The target is a DUF6455 domain-containing protein from Pseudooceanicola, or possibly one domain of it. Its site combines helices and loops, and the binder is an antibody Fv.

Target sequence: MPKLGHIHTHLNLVRRMGQATGVDLSEAMQAGQVTSPEWAEMVTNCRGCACADSCRGWLDQQSLAGRTDRAPDYCENTATFARLARVAAE

Starting design: VH: EVQLVESGGGLVQPGGSLRLSCAASGFTDSLKMANWVRQAPGKGLEWVGQIFKRTYGTTTHYAESVKGRFTISRDDSKNSLYLQMNSLKTEDTAVYYCARVDRGQLSVDYWGQGTTVTVSS VL: DIVMTQTPLSLSVTPGQPASISCKSSQSLVYDEFFLLFNWVLQKPGQSPQRLIYEISNRASGVPDRFSGSGSGTDFTLKISRVEAEDVGVYYCMQILDLLTFGQGTKLEIK

The predicted pose of the binder on its target:
């Protein structure tokens, strides 16, 4: 099926990746640290990823084992999560 | 100043091939996500295919009517997109547009001016 | 695939009068308040398509405020409060949830 990934799946993956890297995306959006266009871009980037199953497995391990300061290398949103984590620590 | 310009259209016989180009200029970012859309004479817009360039890979998707015959590719050094069309049919006769996706505004924000492909005996 | 159905397919309007175009999608294009996957595209005579409305109701740059978009879920509407001669062309609704799909188009003419 040559389609972008399911929107609900990737909405969830993006939110979970935020939590795993120390970013509460709901709070970041309410504080103006993530704009509506930035949110749309993050989700679209994630929907284009061929590694959704690997991403889910990595996230499952993070919820059990502990937190990390960086998303996996294959995540197109890694730099964005790093920026938001720095802003949240301030 | 910001432009997408298609080229490479022409007259071709059924079974023939053409390669269309779309050159992007004036953009501050690369063409990460872009589409080919066509319009047959007197008809509406029909999606042909999409390319999405990612850091660790590039994906393409095609309309069922062209799958296996058309291939989308890109050349980063020229900020250009290509549509290789093989085994052309009369129903492929159309104006072909390239169209850029703005992933933040969830829209096609720029369209090229189109290039005409005529498939006729 | 997501089907986009426009009504009417042709519209003839006296200048200065309002116009309204409807579009219905085969599945929801609204997934949160920031993920709105519906667009209107205008093709003026002899020109390529151009962005008109994105995210249901946001006018593209240079689009006059007599154009407004609304809707939710699967039902969307484009309104022109006072049609002018420059508004002639074909209006397409478009979904961007799963690749791109266009409605059949609505041809707007001046009478």
């Amino acid at each position: 099926m040559p389609k972008l990934g399911h929107i609900h799946t990737h909405l969830n993956l993006v939110r979970r990746m935020g939590q795993a890297t120390g970013v509460d995306l709901s709070e970041a959006m309410q504080a103006g640290q993530v704009t509506s266009p930035e949110w749309a871009e993050m989700v679209t980037n994630c929907r284009g990823c061929a590694c959704a199953d690997s991403c889910r497995g990595w996230l499952d391990q993070q919820s059990l084992a502990g937190r990390t300061d960086r998303a996996p290398d294959y995540c197109e949103n890694t730099a964005t999560f790093a920026r938001l984590a720095r802003v949240a620590a301030e | 100043e910001v432009q997408l310009v298609e080229s490479g259209g022409g007259l071709v016989q059924p079974g023939g091939s053409l390669r269309l180009s779309c050159a992007a200029s004036g953009f501050t970012d690369s063409l990460k996500m872009a589409n080919w859309v066509r319009q047959a004479p007197g008809k509406g817009l029909e999606w042909v295919g999409q390319i999405f360039k990612r850091t660790y890979g590039t994906t393409t998707h095609y309309a069922e009517s062209v799958k296996g015959r058309f291939t989308i590719s890109r050349d980063d050094s020229k900020n250009s997109l290509y549509l290789q069309m093989n085994s052309l049919k009369t129903e492929d006769t159309a104006v072909y547009y390239c169209a850029r996706v703005d992933r933040g505004q969830l829209s096609v924000d720029y369209w090229g001016q189109g290039t005409t492909v005529t498939v006729s005996s | 695939d997501i089907v986009m159905t426009q009504t009417p397919l042709s519209l003839s309007v006296t200048p200065g009068q309002p116009a309204s175009i409807s579009c219905k999608s085969s599945q929801s294009l609204v997934y949160d308040e920031f993920f709105l996957l519906f667009n209107w595209v205008l093709q003026k005579p002899g020109q390529s398509p151009q962005r008109l409305i994105y995210e249901i109701s946001n006018r593209a740059s240079g689009v006059p405020d007599r154009f407004s978009g609304s809707g939710s879920g699967t039902d969307f509407t484009l309104k022109i409060s006072r049609v002018e001669a420059e508004d002639v062309g074909v209006y397409y609704c478009m979904q961007i949830l799963d690749l791109l799909t266009f409605g059949q188009g609505t041809k707007l003419e001046i009478k």

The site offers nonpolar side chains such as Leu4, Ile7, Leu11, Trp39 and Val43, a polar helical stretch with Glu41, Thr44, Asn45 and Arg47, and an acidic loop from Asp73 to Glu76. Binder residues carry H: for the heavy chain or L: for the light chain and are numbered sequentially along each, while target residues have no prefix.

All structures and changes in binding here are computed, and none is measured in the lab. Each variant is built on the template, the best design so far. The first template is the starting design, which cannot be placed on the target with confidence.

## Variant 1

In the presence of H:Gly104Asn and L:Ile96Asp, predicted binding appears diminished. The changes lie in CDR-H3 and CDR-L3, but neither design has a reliable position on the target, so contacts cannot explain the result. Both changes are dropped.

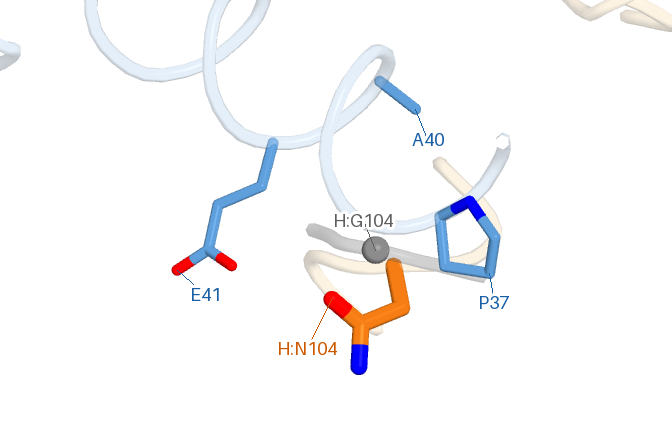
H:Gly104Asn is shown with target Pro37, Ala40 and Glu41, with the old residue in gray, the new in orange and the target's in blue. In every panel, a dashed line is a polar contact in that particular model; only those that persist from model to model count as bonds in the text.

## Variant 2

The predicted consequence of H:Arg103Ser and L:Leu37Tyr is greatly strengthened binding. The Fv now takes a defined position, with H:Ser103 of CDR-H3 against Glu41 and Thr44, and L:Tyr37 of CDR-L1 against Ile7. A compact polar residue may suit that helical face, and an aromatic ring may cover isoleucine well, but their contributions cannot be separated. Both enter the template.

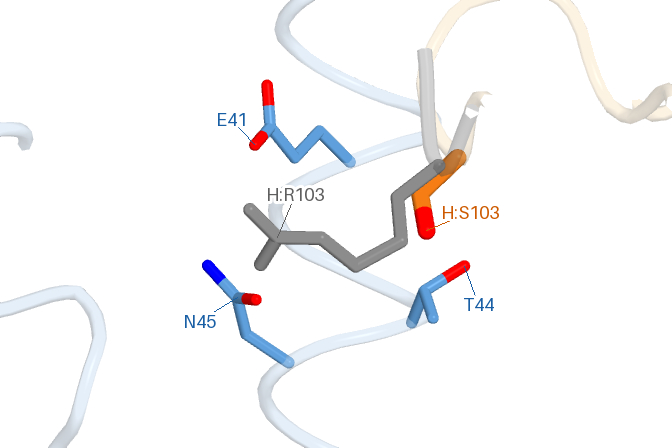
H:Arg103Ser is shown with target Glu41, Thr44 and Asn45.

## Variant 3

Following H:Gly104Val, predicted affinity decreases sharply relative to the template. The glycine only grazes Pro37, Ala40 and Glu41, yet with valine the Fv loses its defined placement. A branched side chain may crowd the helix or restrict a backbone shape that CDR-H3 needs. Glycine stays.

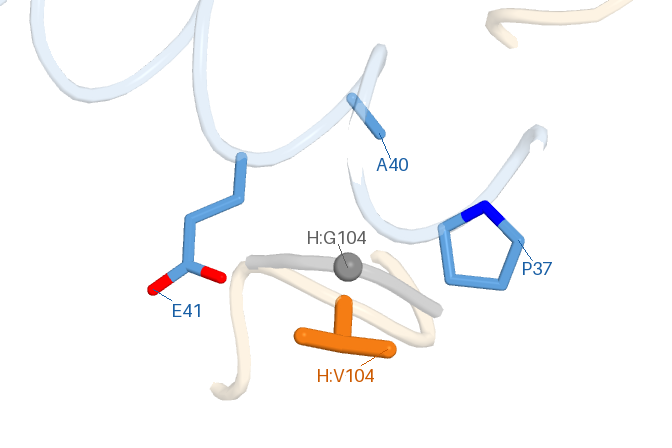
H:Gly104Val is shown with target Pro37, Ala40 and Glu41.

## Variant 4

Once L:Tyr37Trp is introduced, the Fv is expected to bind far more loosely. Tyrosine rests on Ile7, whereas the tryptophan variant gives no trustworthy arrangement to inspect. The larger indole may not fit the space that the single ring occupies. The template keeps tyrosine.

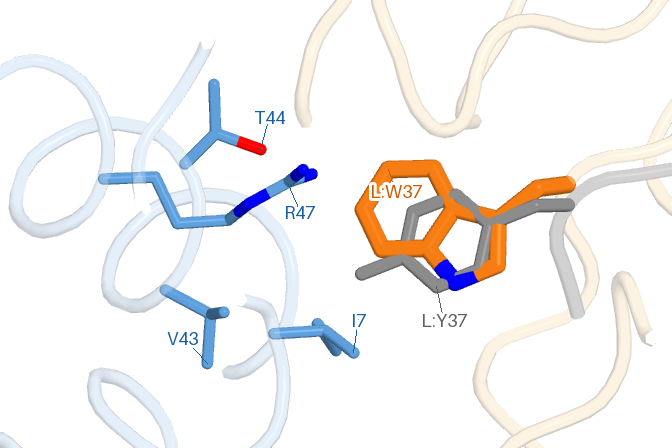
L:Tyr37Trp is shown with target Ile7, Val43, Thr44 and Arg47.

## Variant 5

With the template as the baseline, H:Ser103His lowers predicted affinity. Histidine lies against Glu41 and Thr44 just as serine does, but L:Asp98 loses its hydrogen bond to the Leu4 backbone. The ring may shift the Fv enough to disturb a contact on the other chain. Serine remains.

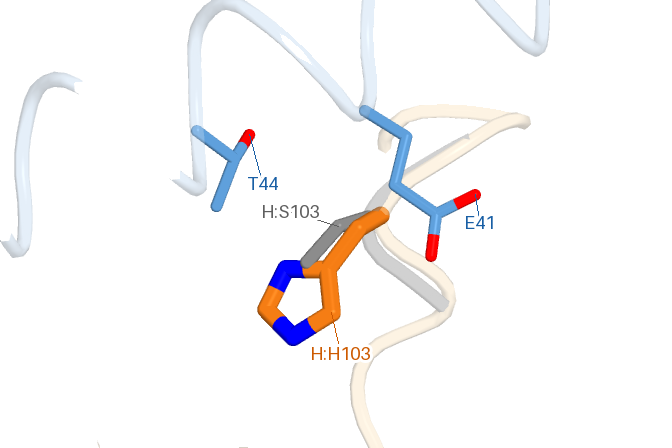
H:Ser103His is shown with target Glu41 and Thr44.

## Variant 6

With H:Ser103Pro and L:Tyr31Asn, the complex is predicted to form less readily. Proline keeps the contacts with Glu41 and Thr44 and adds a backbone hydrogen bond to Thr44. In CDR-L1, a ring that covers Ile7 and His8 gives way to an amide that only brushes Ile7 and Leu11.

Elsewhere, H:Lys32 loses its hydrogen bond to Asn45, and H:Phe52 trades Leu4 and Thr44 for Asn45, while H:Arg54 reaches Cys49 and L:Glu33 reaches Leu11. Lost aromatic packing is a plausible cost, though either change could be responsible. Neither is kept.

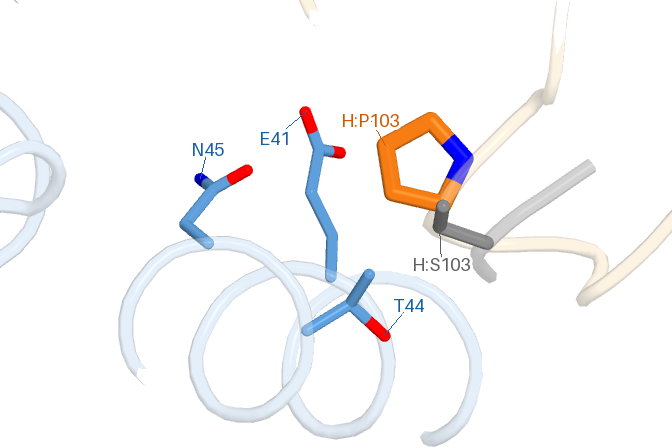
H:Ser103Pro is shown with target Glu41, Thr44 and Asn45.

## Variant 7

In the presence of H:Thr55Lys, modelled binding appears enhanced. This CDR-H2 threonine hydrogen-bonds to Glu76 through both backbone and side chain. Lysine keeps the backbone bond, lies along Glu76 and reaches the backbones of Asp73 and Cys75 with new hydrogen bonds, although H:Tyr56 eases off Asp73. A long, positively charged donor seems well matched to the carbonyls of an acidic loop. The change joins the template.

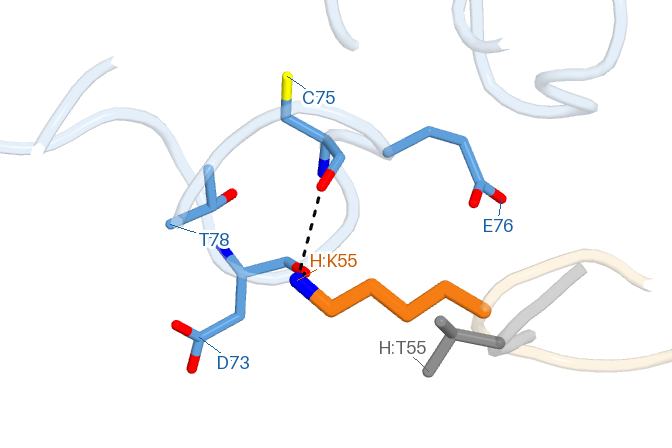
H:Thr55Lys is shown with target Asp73, Cys75, Glu76 and Thr78.

## Variant 8

The computed consequence of H:Tyr56Asp, L:Phe35Leu and L:Leu99Asp is strengthened binding. In CDR-L1, leucine covers the same patch as phenylalanine: Leu11, Trp39, Ala40 and Val43. H:Asp56 replaces a glancing contact on the acidic loop with a negative charge near Glu76, which is normally unfavorable, and L:Asp99 in CDR-L3 touches Lys3 less than leucine does.

L:Asp32 gains a hydrogen bond to Trp39, H:Met33 meets Leu4 and H:Arg54 meets Ala50. In exchange, H:Phe52 leaves Thr44, H:Arg54 loses its bond to the Gly48 backbone, and the salt bridge from L:Asp1 to Lys3 breaks. The benefit may lie in this resettling, and no single change can be credited. All three carry forward.

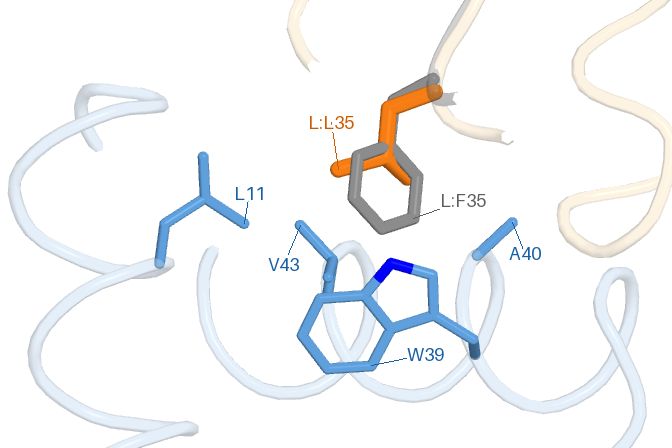
L:Phe35Leu is shown with target Leu11, Trp39, Ala40 and Val43.

## Variant 9

Following H:Met33Tyr and H:Ser103Lys, predicted affinity stays near that of the template. The CDR-H1 tyrosine keeps methionine's contact with Leu4 and adds Thr44, which H:Phe52 also regains. Lysine retains the packing on Glu41 and Thr44 and hydrogen-bonds to Asn45, while H:Lys32 loses its own bond there. One donor apparently replaces another, and position 103 seems able to hold a long side chain in this setting. The template is unchanged.

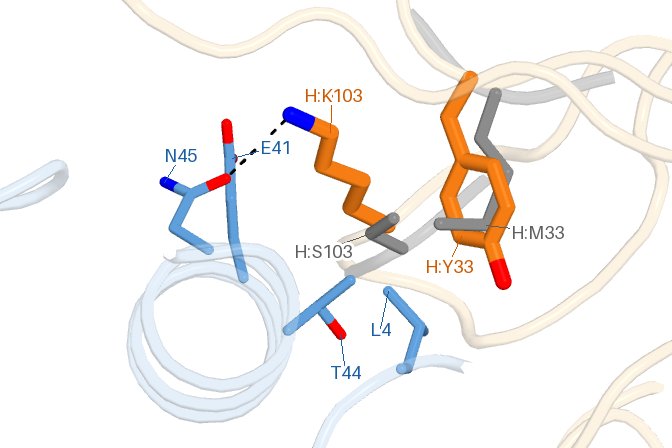
H:Ser103Lys and H:Met33Tyr are shown with target Leu4, Glu41, Thr44 and Asn45.

## Variant 10

Once H:Lys55Phe, L:Tyr31Val and L:Leu97Asp are introduced, the Fv is predicted to bind far more loosely. Phenylalanine sits against Tyr74 and Glu76 and keeps the backbone bond, but cannot supply lysine's hydrogen bonds to Asp73, Cys75 and, in this template, Thr78. Valine holds Ile7 but not His8. In CDR-L3, aspartate exchanges packing on Ile7 for a salt bridge with Arg47, and L:Leu35 slips off Leu11. The new charge pair seems too little to offset these losses, and all three changes are dropped.

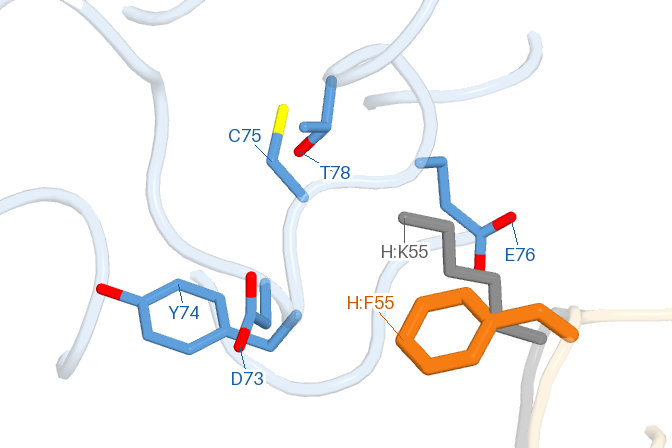
H:Lys55Phe is shown with target Asp73, Tyr74, Cys75, Glu76 and Thr78.

## Variant 11

Against the template, H:Phe52Tyr and H:Thr59Asn keep predicted affinity about at baseline. Both CDR-H2 positions retain their partners, Leu4 and Gly48 for the ring and Pro2 for the small polar residue. These conservative changes appear to do the same work as the originals, and neither is carried forward.

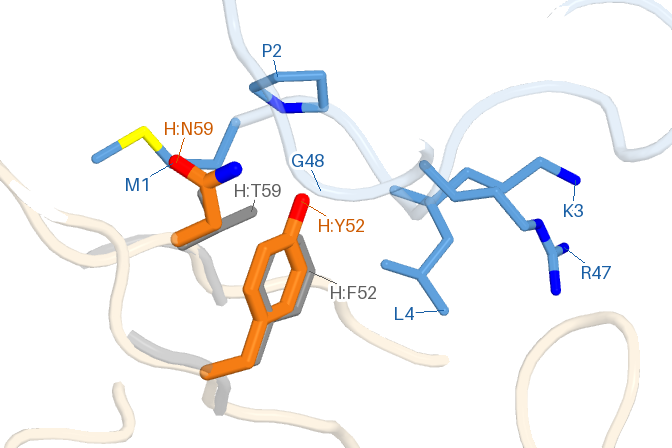
H:Phe52Tyr and H:Thr59Asn are shown with target Met1 to Leu4, Arg47 and Gly48.

## Variant 12

With H:Arg54Ser and L:Leu97Phe, the complex is expected to form less readily. In CDR-H2, arginine spans Gly48 and Ala50, whereas serine contacts Glu76. Phenylalanine keeps leucine's contact with Ile7 and backbone bond to Arg47, and also leans on that arginine.

H:Lys32 gains a salt bridge with Glu76 and H:Lys55 settles against Tyr74 and Cys75, but H:Met33 loses Leu4, L:Tyr31 loses His8 and L:Tyr37 loses Ile7. This suggests that extra contact with the acidic loop does not repay a looser hold near the target's N-terminus. The template stands.

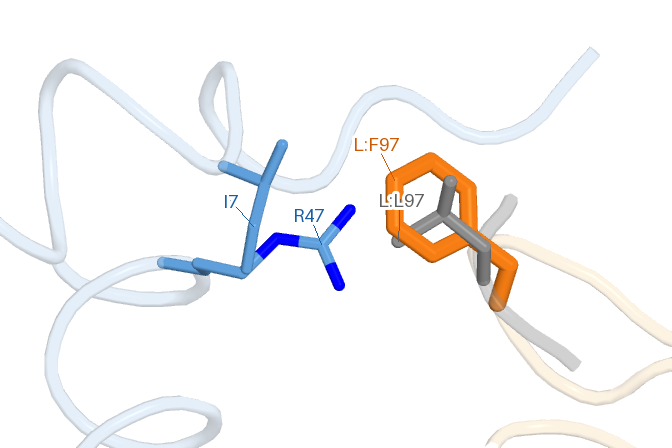
L:Leu97Phe is shown with target Ile7 and Arg47.

## Variant 13

In the presence of H:Gly104Val, now on the updated template, predicted binding appears greatly diminished. Glycine skims Ser36, Pro37, Ala40 and Glu41. Valine presses on Pro37 and Glu41, while L:Leu35 loses Leu11. The added bulk may prop the Fv away from the nonpolar patch, which would also fit variant 3. Glycine is retained.

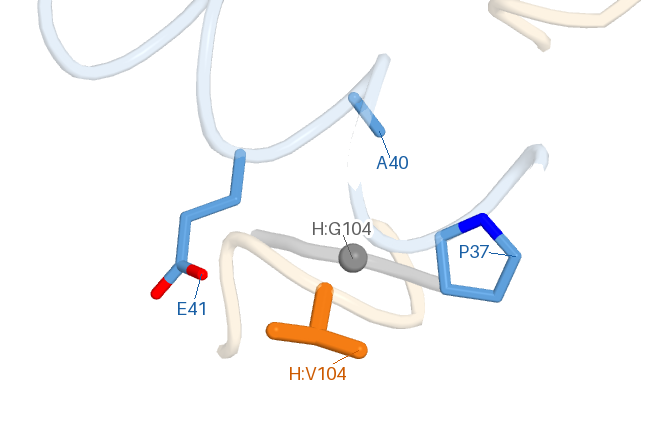
H:Gly104Val is shown beside target Pro37, Ala40 and Glu41.

## Variant 14

The predicted consequence of H:Phe52Pro is weakened binding. Phenylalanine bridges Leu4 and Gly48, while proline makes no lasting contact. Hydrogen bonds from H:Lys32 to Asn45 and from H:Lys55 to Asp73 disappear, H:Arg54 leaves Ala50, and H:Asp102 comes near the similarly charged Glu41. Removing the ring and constraining the CDR-H2 backbone may both contribute. Phenylalanine stays.

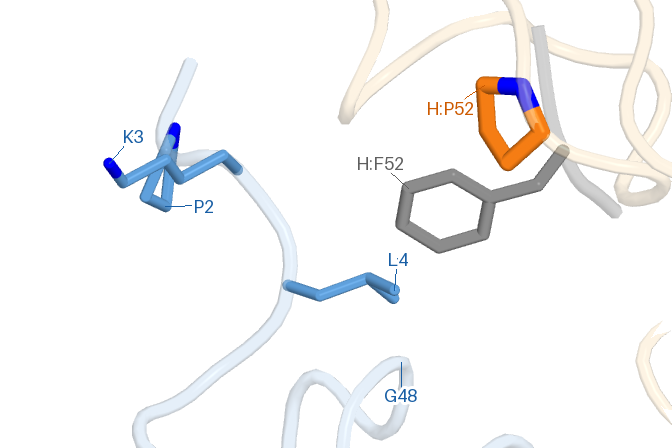
H:Phe52Pro is shown with target Pro2, Lys3, Leu4 and Gly48.

## Variant 15

Following H:Arg54Asn, L:Leu35Phe and L:Tyr37Phe, computed affinity decreases relative to the template. Asparagine replaces arginine's packing on Gly48 and Ala50 with a hydrogen bond to the Gly48 backbone. L:Phe35 adds Ile7 to the patch that leucine covers, and L:Phe37 still meets Ile7 without the hydroxyl.

H:Lys55 gains contact with Tyr74 and Cys75, and L:Phe34 with Trp39, but L:Asp32 loses its hydrogen bond to Trp39. These mixed shifts point to no clear cause, and none of the changes is kept.

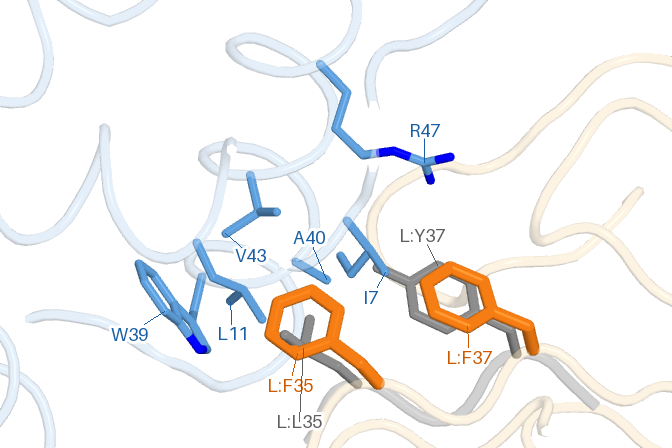
L:Leu35Phe and L:Tyr37Phe are shown with target Ile7, Leu11, Trp39, Ala40, Val43 and Arg47.

## The resulting design

The best design is variant 8, predicted to bind far better than the start and with a confidently modelled interface. It carries H:Thr55Lys, H:Tyr56Asp, H:Arg103Ser, L:Phe35Leu, L:Leu37Tyr and L:Leu99Asp.

Final design: VH: EVQLVESGGGLVQPGGSLRLSCAASGFTDSLKMANWVRQAPGKGLEWVGQIFKRKDGTTTHYAESVKGRFTISRDDSKNSLYLQMNSLKTEDTAVYYCARVDSGQLSVDYWGQGTTVTVSS VL: DIVMTQTPLSLSVTPGQPASISCKSSQSLVYDEFLLYFNWVLQKPGQSPQRLIYEISNRASGVPDRFSGSGSGTDFTLKISRVEAEDVGVYYCMQILDDLTFGQGTKLEIK

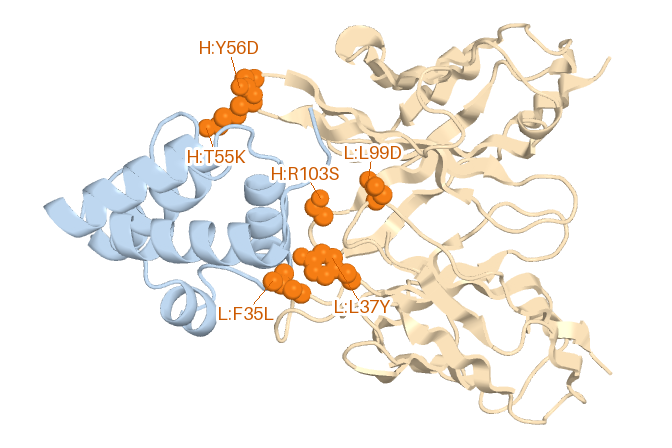
The whole final complex is shown with the target in pale blue, the binder in pale orange and side chains that differ from the start as orange spheres.

## What the target wants

The predictions favor nonpolar and aromatic cover for the target's hydrophobic surface. L:Tyr31, L:Tyr37 and L:Leu97 gather around Ile7, L:Leu35 lies on Leu11, Trp39, Ala40 and Val43, and H:Met33 and H:Phe52 meet Leu4, with tyrosine apparently tolerated at either heavy-chain position.

On the polar surface, the clearest preference is lysine at H:55, donating hydrogen bonds into the acidic loop. Hydrogen bonds from H:Lys32 to Asn45 and from L:Asp32 to Trp39, and a salt bridge from L:Asp98 to Arg47, accompany it but are not tested directly. Along the helix, the predictions favor glycine at H:104 and serine at H:103, where lysine is also tolerated alongside H:Tyr33.

They argue most strongly against valine at H:104 and tryptophan at L:37, and also against histidine at H:103 and proline at H:52. Combinations that give up packing on Ile7 or His8 also fare worse, even when they add a hydrogen bond or salt bridge.